The target is a DUF3892 domain-containing protein from Clostridium, possibly just one domain of it. The starting minibinder covers a site formed by target strands carrying Y7, F30 and F42, a helix carrying F46 and D50, and loops around Y5 and V36. Every structure and outcome here is a computed prediction, with no affinity experiment behind it.

Target sequence: MKNVYDYGIYAVRYDGNDKNNLIQSTKVCFIKDNNVSMPVEFSRDFLIADIEDGNKYYTMYKNNNKWERREIVSIEYIKGNPYVKIRLDGIEGDDLGELPNY

Starting binder: GEVIVSLRFEDPPKNPLKEIDLKDKDGKPFTLIMKYNPKLNELKVGYITDDSGLSSPAGDKTITVTYDPDEKAWDIVVR

The two are predicted to dock like this:
């Protein structure tokens, strides 16, 4: 399958009722070359499935009025459970770094 | 003044990511991007324009996505 887009995650909503700090939803853009889509809301399940299908996801931060790709987002399995991580450190819980909450 | 797209995905889908080049009501071009997950039956829809970029992402169009279970088709309305 040809992967035409990379994906940028701008913002995250964590589920406040889960001790493992799991993602509820994210705001994601489609990125092709330097073209960037409007943000689209991706659920946790969609995000995990899409990363596992081999699509490239990055965290995105705004510096000097320009969005920049930063960390690669991966799936880490810990005790058989998938977690969405920018660091593969073995710590249970999702971690998208310093992205703003919404 | 709206743009309407209707589509179905095969089971299993041959191409779950689709792009369509369109023009809005003012004749300005945009590309509609549709990403389907068949296991979740979820469709994510975005768009880019000729001038969208890292400093000015695409904005201000409203997209409504509706699944018609009788037709097994997705209806996408861009305003």
């Amino acid at each position: 399958m040809k992967n035409v887009y990379d994906y940028g995650i701008y913002a995250v909503r964590y589920d406040g009722n889960d001790k493992n700090n799991l993602i509820q939803s994210t705001k994601v853009c489609f990125i092709k070359d330097n073209n960037v889509s409007m943000p689209v809301e991706f659920s946790r399940d969609f995000l995990i499935a899409d990363i596992e299908d081999g699509n490239k996801y990055y965290t995105m931060y705004k510096n000097n009025n320009k969005w920049e790709r930063r960390e690669i987002v991966s799936i880490e399995y810990i005790k058989g459970n998938p977690y969405v991580k920018i660091r593969l450190d073995g710590i249970e819980g999702d971690d998208l770094g310093e992205l703003p909450n919404y | 003044g709206e743009v309407i797209v209707s589509l179905r995905f095969e089971d299993p889908p041959k191409n779950p990511l689709k792009e369509i080049d369109l023009k809005d009501k003012d004749g300005k071009p945009f590309t509609l991007i549709m990403k389907y997950n068949p296991k979740l039956n979820e469709l994510k829809v975005g768009y880019i324009t000729d001038d969208s970029g890292l400093s000015s992402p695409a904005g201000d169009k409203t997209i409504t996505v509706t699944y018609d279970p009788d037709e097994k088709a997705w209806d996408i309305v861009v305003r």

Substitutions are always in the binder, and each design is built on and compared with the best design so far.

Problem: What do I33->Y and L54->F do to predicted binding?

Solution: They weaken it. On a binder strand, Y33 keeps isoleucine's contacts with target Y5 and F30 and adds a hydrogen bond to target S37. In a loop, F54 keeps leucine's contacts and also reaches target I31 and N34. These gains do not explain the decline, and the pair is dropped.

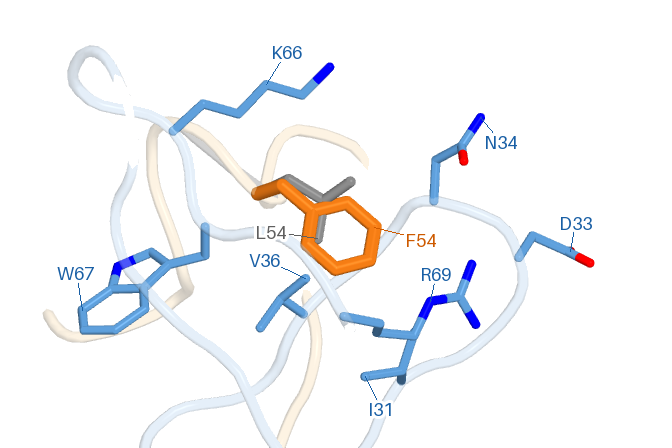
L54->F near target V36, K66 and W67, with the old side chain gray, the new one orange and target residues blue. Here and below, any dashes link polar atoms that lie close in one sampled model; the description keeps to bonds found in a majority of the models.

Problem: Say whether S55->L and A58->V raise predicted binding.

Solution: They don't; binding is about flat. Binder loop position 55 only grazes the target either way. V58 gives up alanine's backbone hydrogen bond to target V36, which therefore seems dispensable. Neither substitution is kept.

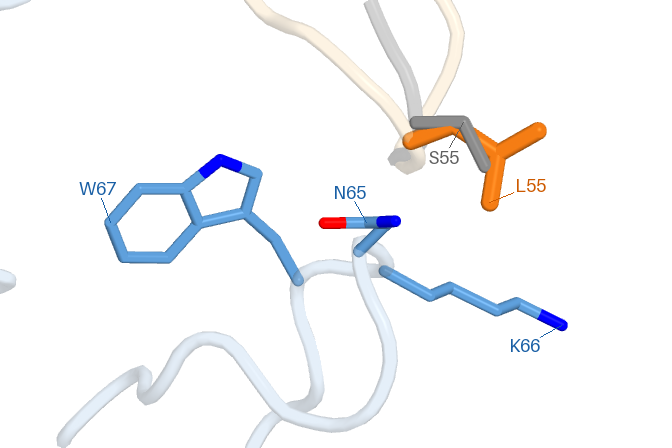
S55->L near target N65, K66 and W67.

Problem: Is the binder predicted to bind better with E42->A and L54->A?

Solution: No, about the same. Binder strand residue 42 still touches target F46 as alanine. A54 loses side-chain packing against target V36 and W67, while binder S52 gains a backbone hydrogen bond to V36, perhaps compensating. The starting design stays.

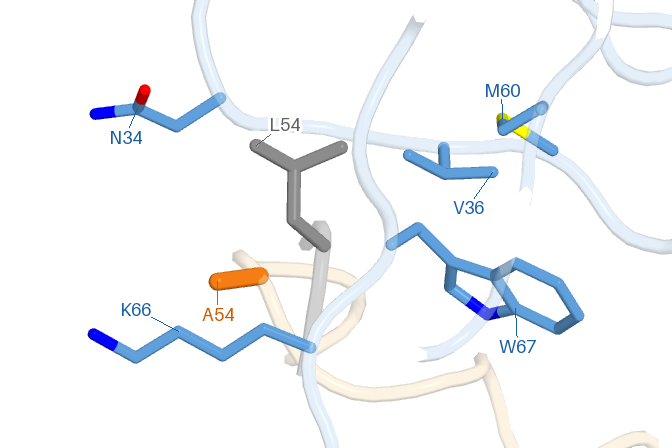
L54->A near target V36, K66 and W67.

Problem: Would K44->F and S52->W tighten or loosen the modelled grip on the target?

Solution: Loosen it greatly. Binder K44 lies along target V40, F42 and F46 and hydrogen-bonds to the backbone of target E41. Phenylalanine keeps the packing but cannot make that bond. In the loop, W52 loses even serine's faint contacts. Either could be responsible, and both are discarded.

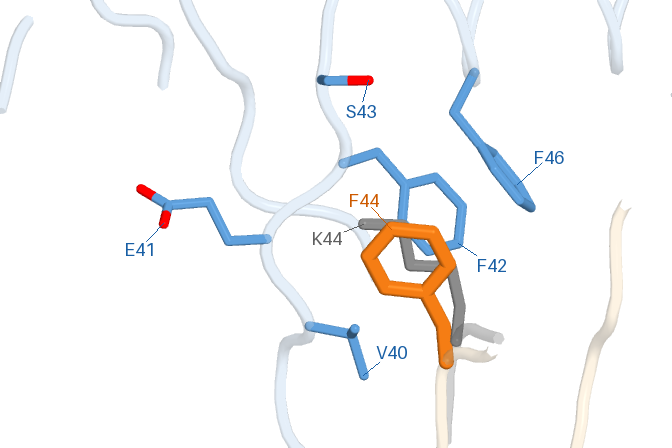
K44->F beside target V40, E41, F42 and F46.

Problem: Please excuse the basic question, but what do I48->F and A58->P do to predicted affinity?

Solution: They leave it roughly alone. Binder strand residue F48 retains isoleucine's contacts with target N35, V36 and S37 and extends to target Y5 and F30. P58, like V58, loses the backbone bond to target V36. Gain and loss may cancel, or both may matter little. Neither is kept.

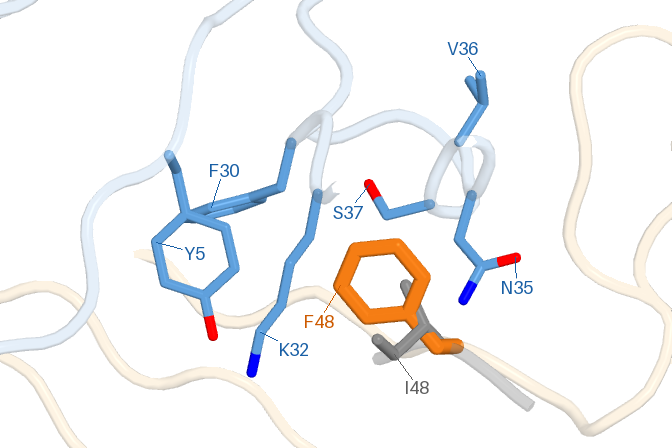
I48->F beside target Y5, F30, V36 and S37.

Problem: Which direction does predicted binding move with L54->P and S55->D?

Solution: Upward. Position 54 leaves target V36 and K66, and the proline nestles against target Y10, C29, M60 and W67. Where serine hardly touched, D55 rests on target W67 and forms a salt bridge with target K62. Binder S52 now meets target S37 and M38. A rigid ring in a largely nonpolar patch, beside a matched charge, plausibly anchors the loop, though the credit cannot be divided. This becomes the best design so far.

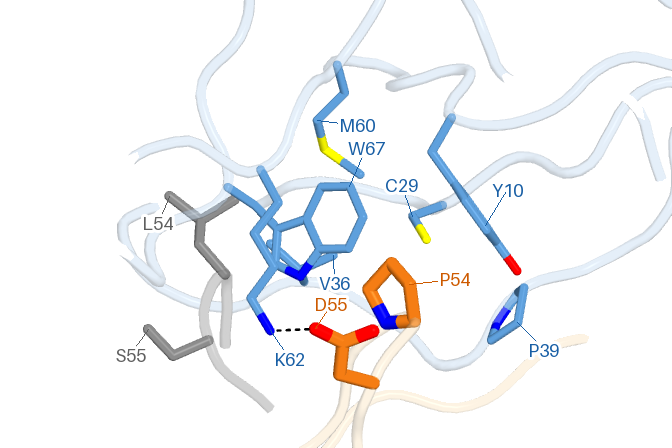
L54->P and S55->D near target Y10, C29, M60, K62 and W67, with the old binder laid onto the new pose.

Problem: What do K44->Q and D55->E do to predicted binding?

Solution: They weaken it. Q44 preserves lysine's packing and its bond to the backbone of target E41, and E55 preserves the salt bridge to target K62. The contacts offer no explanation, although lost charge at 44 or extra length at 55 might matter. K44 and D55 stay.

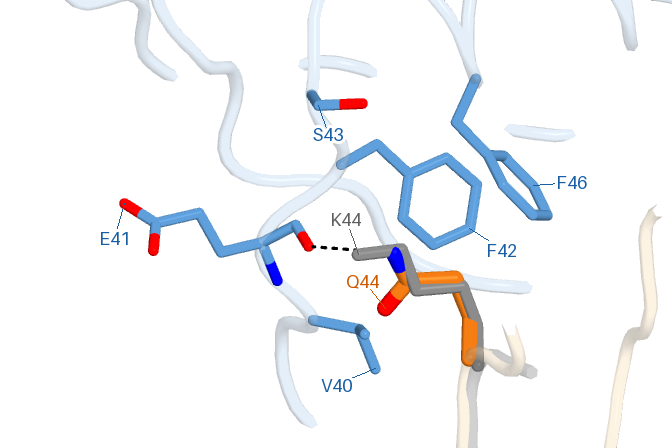
K44->Q beside target V40, E41 and F42.

Problem: Say whether I33->F and K44->V raise predicted binding.

Solution: They don't; they lower it sharply. F33 leaves target Y5 for target S37 and V40, while V44 loses the bond to the backbone of target E41. Since the design with glutamine kept that bond and still declined, lysine's reach and charge may both count. The pair is dropped.

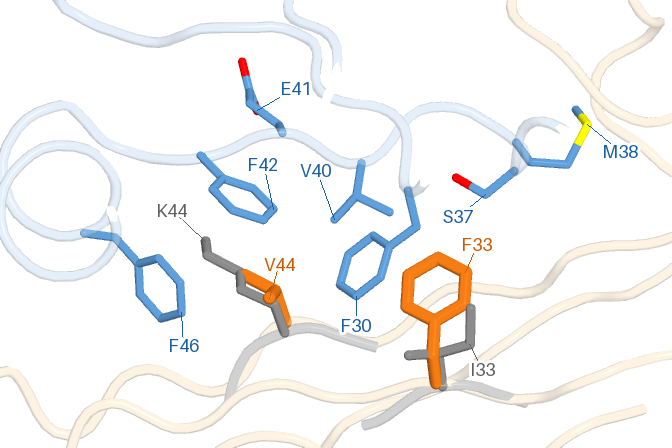
K44->V and I33->F near target F30, S37, V40 and E41.

Problem: Is the binder predicted to bind better with K35->R and L40->F?

Solution: No, worse. On its binder strand, K35 hydrogen-bonds to target Y7, lies against target Y7, F30 and F46, and pairs with target D50. Arginine keeps only the F30 contact and the salt bridge, suggesting that its broad tip fits poorly among the rings. In the nearby loop, F40 adds target A49 to leucine's contacts. Neither is kept.

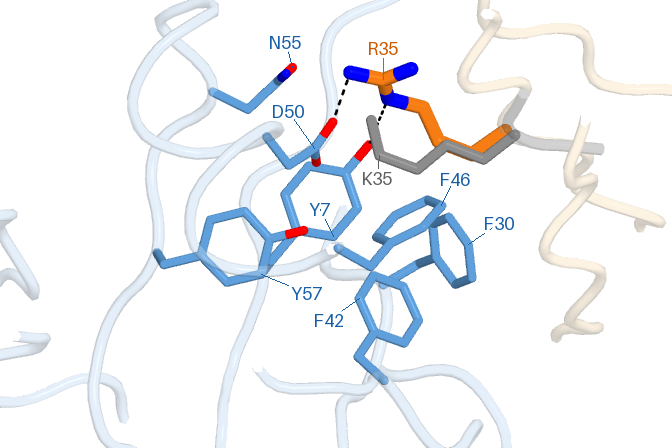
K35->R among target Y7, F30, F46 and D50.

Problem: Would E19->Q and S52->L tighten or loosen the modelled grip?

Solution: Loosen it greatly. Binder strand residue Q19 still hydrogen-bonds to target Y5 but, being neutral, loses the salt bridge to target K32. L52 loses serine's hydrogen bond to the backbone of target V36 and its packing against target S37 and M38. Neighboring loop contacts go too, so leucine may displace the loop. Both are discarded.

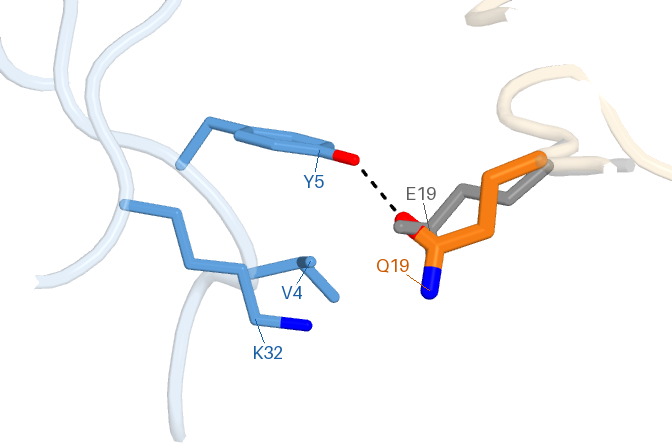
E19->Q near target Y5 and K32.

Problem: What do D11->A and K14->E do to predicted affinity?

Solution: They raise it. Neither binder position, 11 in a strand or 14 in a loop, touches the target steadily before or after, so contacts cannot account for the gain. An effect on the binder's fold or charge distribution is possible. Both are carried forward in the new best design so far.

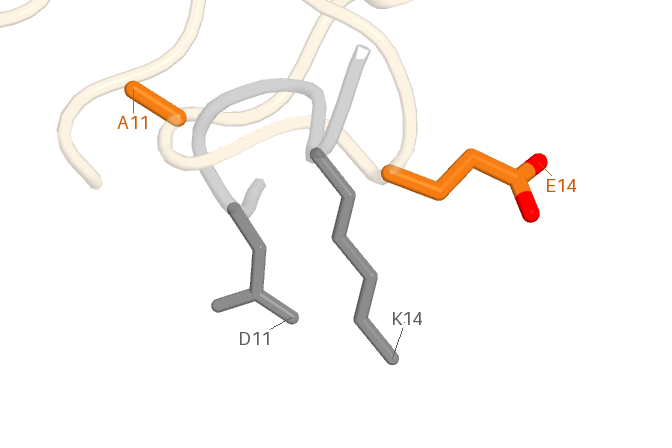
D11->A and K14->E, with no target residue close enough to draw.

Problem: Which direction does predicted binding move with L40->Y and D50->L?

Solution: Downward. Binder L40 rests on target helix residues D45 and F46, whereas tyrosine touches only D45. The salt bridge from binder K39 to target D53 also disappears. Binder position 50 just brushes target N35 either way, so the disturbed helix contacts are the more visible cost. The pair is dropped.

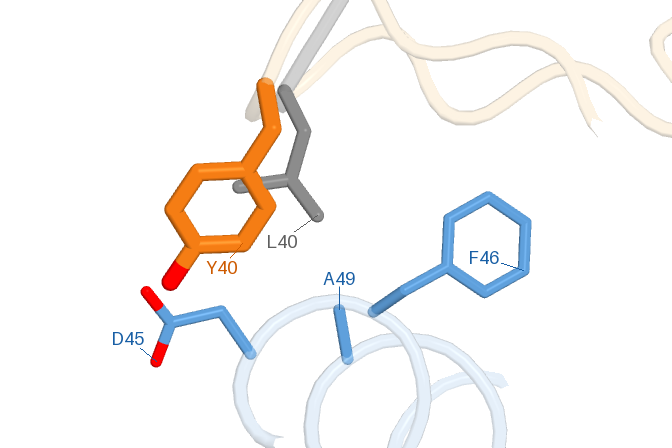
L40->Y near target D45, F46 and A49.

Problem: What do E19->D and D55->V do to predicted binding?

Solution: They weaken it. D19 keeps its charge and hydrogen-bonds to target N3 and Y5, but seems too short to pair with target K32. Nonpolar V55 loses the salt bridge to target K62 and the hydrogen bond to target W67. Either loss could matter, and neither substitution is kept.

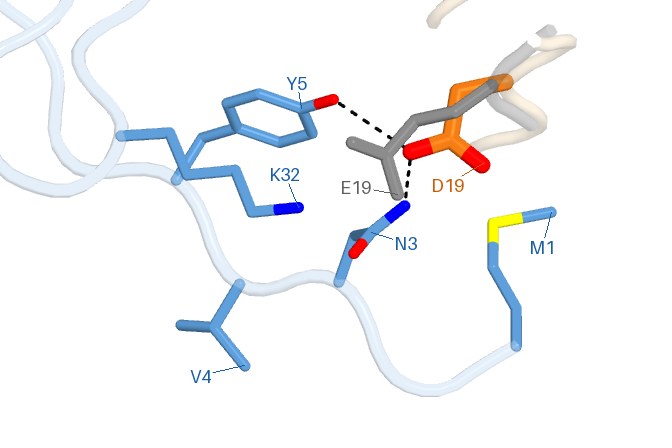
E19->D near target N3, Y5 and K32.

Problem: Say whether L17->A and G59->D raise predicted binding.

Solution: They don't; they lower it. Binder strand residue L17 covers target V4 and Y5, which alanine no longer reaches. In the loop, D59 touches target M38 more than glycine did, but may restrict the backbone. Both are discarded.

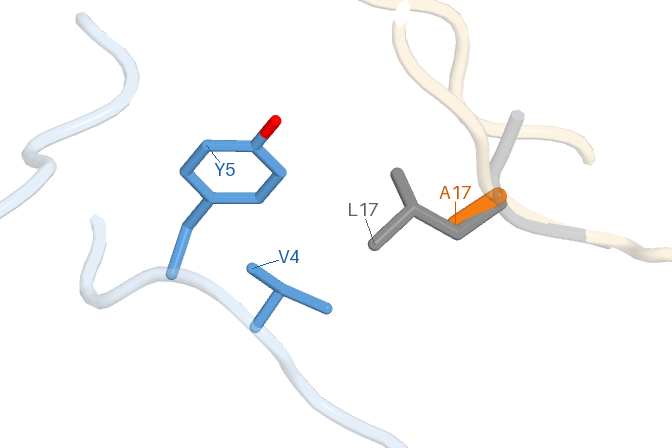
L17->A near target V4 and Y5.

Problem: Is the binder predicted to bind better with S52->N and D55->N?

Solution: No, much worse. N52 loses serine's bond to the backbone of target V36, and neutral N55 lets go of target K62 and W67. Binder P54 also slips off target C29. Like tryptophan and leucine, asparagine may be too large at 52, although each came with another substitution. S52 and D55 stay.

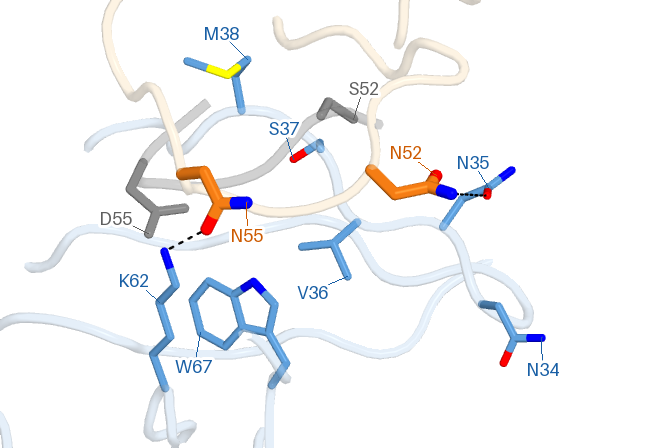
D55->N and S52->N near target V36, S37, K62 and W67.

Problem: Would L17->M and L40->K tighten or loosen the modelled grip?

Solution: Loosen it. M17 stays on target Y5 but trades target V4 for F30. K40 gains a salt bridge to target D45 while leaving target F46. Leucine's shape may suit both positions, and lost F46 contact cannot be the whole story, since the design with F40 kept it and also declined. The pair is dropped.

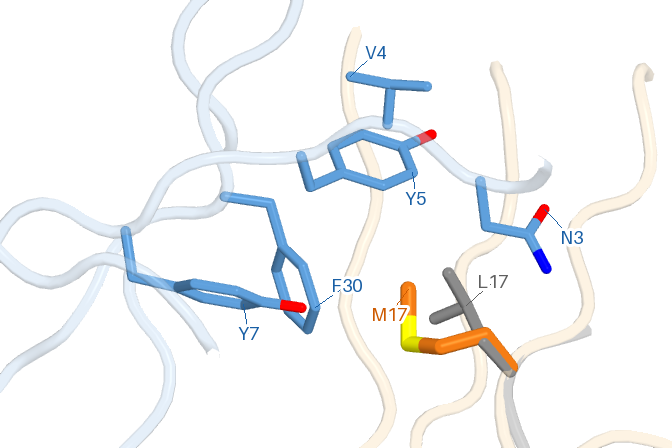
L17->M near target V4, Y5 and F30.

Problem: What do E42->Y and V45->I do to predicted affinity?

Solution: They reduce it greatly. On the same binder strand, Y42 still touches target F46 and I45 still only skims target V40. Binder K44 loses target V40, and binder L17 loses target V4. These changes hardly explain so large a fall, but added bulk may shift the strand, given that a design with alanine at 42 held steady. Neither is kept.

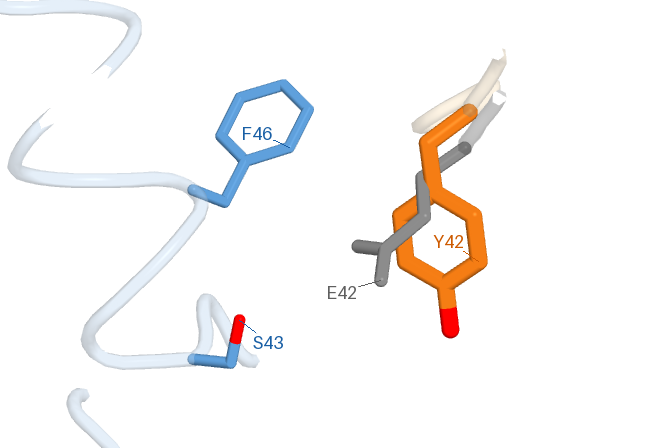
E42->Y near target S43 and F46.

The best design overall carries D11->A, K14->E, L54->P and S55->D. It is predicted to bind far better than the start, with a confidently modelled interface.

Final binder: GEVIVSLRFEAPPENPLKEIDLKDKDGKPFTLIMKYNPKLNELKVGYITDDSGPDSPAGDKTITVTYDPDEKAWDIVVR

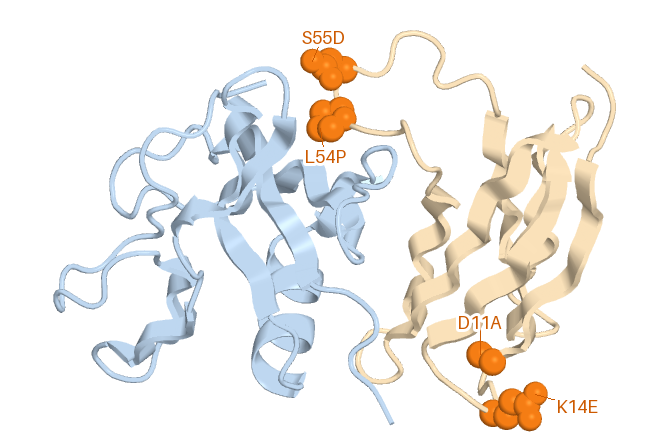
The final complex, with the target pale blue, the binder pale orange and side chains that differ from the start as orange spheres.

Because substitutions came in pairs, preferences at single positions are inferences. Along the binder's strands, the predictions favor branched aliphatic side chains at 17 and 33, against target V4, Y5 and F30, and glutamate at 19 to reach target K32. They favor lysines at 35 and 44, whose slender chains lie along the target's aromatic rings while their tips meet target Y7, D50 and the E41 backbone. Binder L40 suits the target helix at F46.

In the binder's long loop, the predictions favor a small serine at 52 against the backbone of target V36, proline at 54 against target Y10, C29 and W67, and aspartate at 55 beside target K62. Away from the interface, they favor A11 and E14 together. They argue against added bulk at 33, 40 and 52 or at 42 and 45 together, and against removing or resizing the charged side chains at 19, 35, 44 and 55, even when the replacement looks conservative.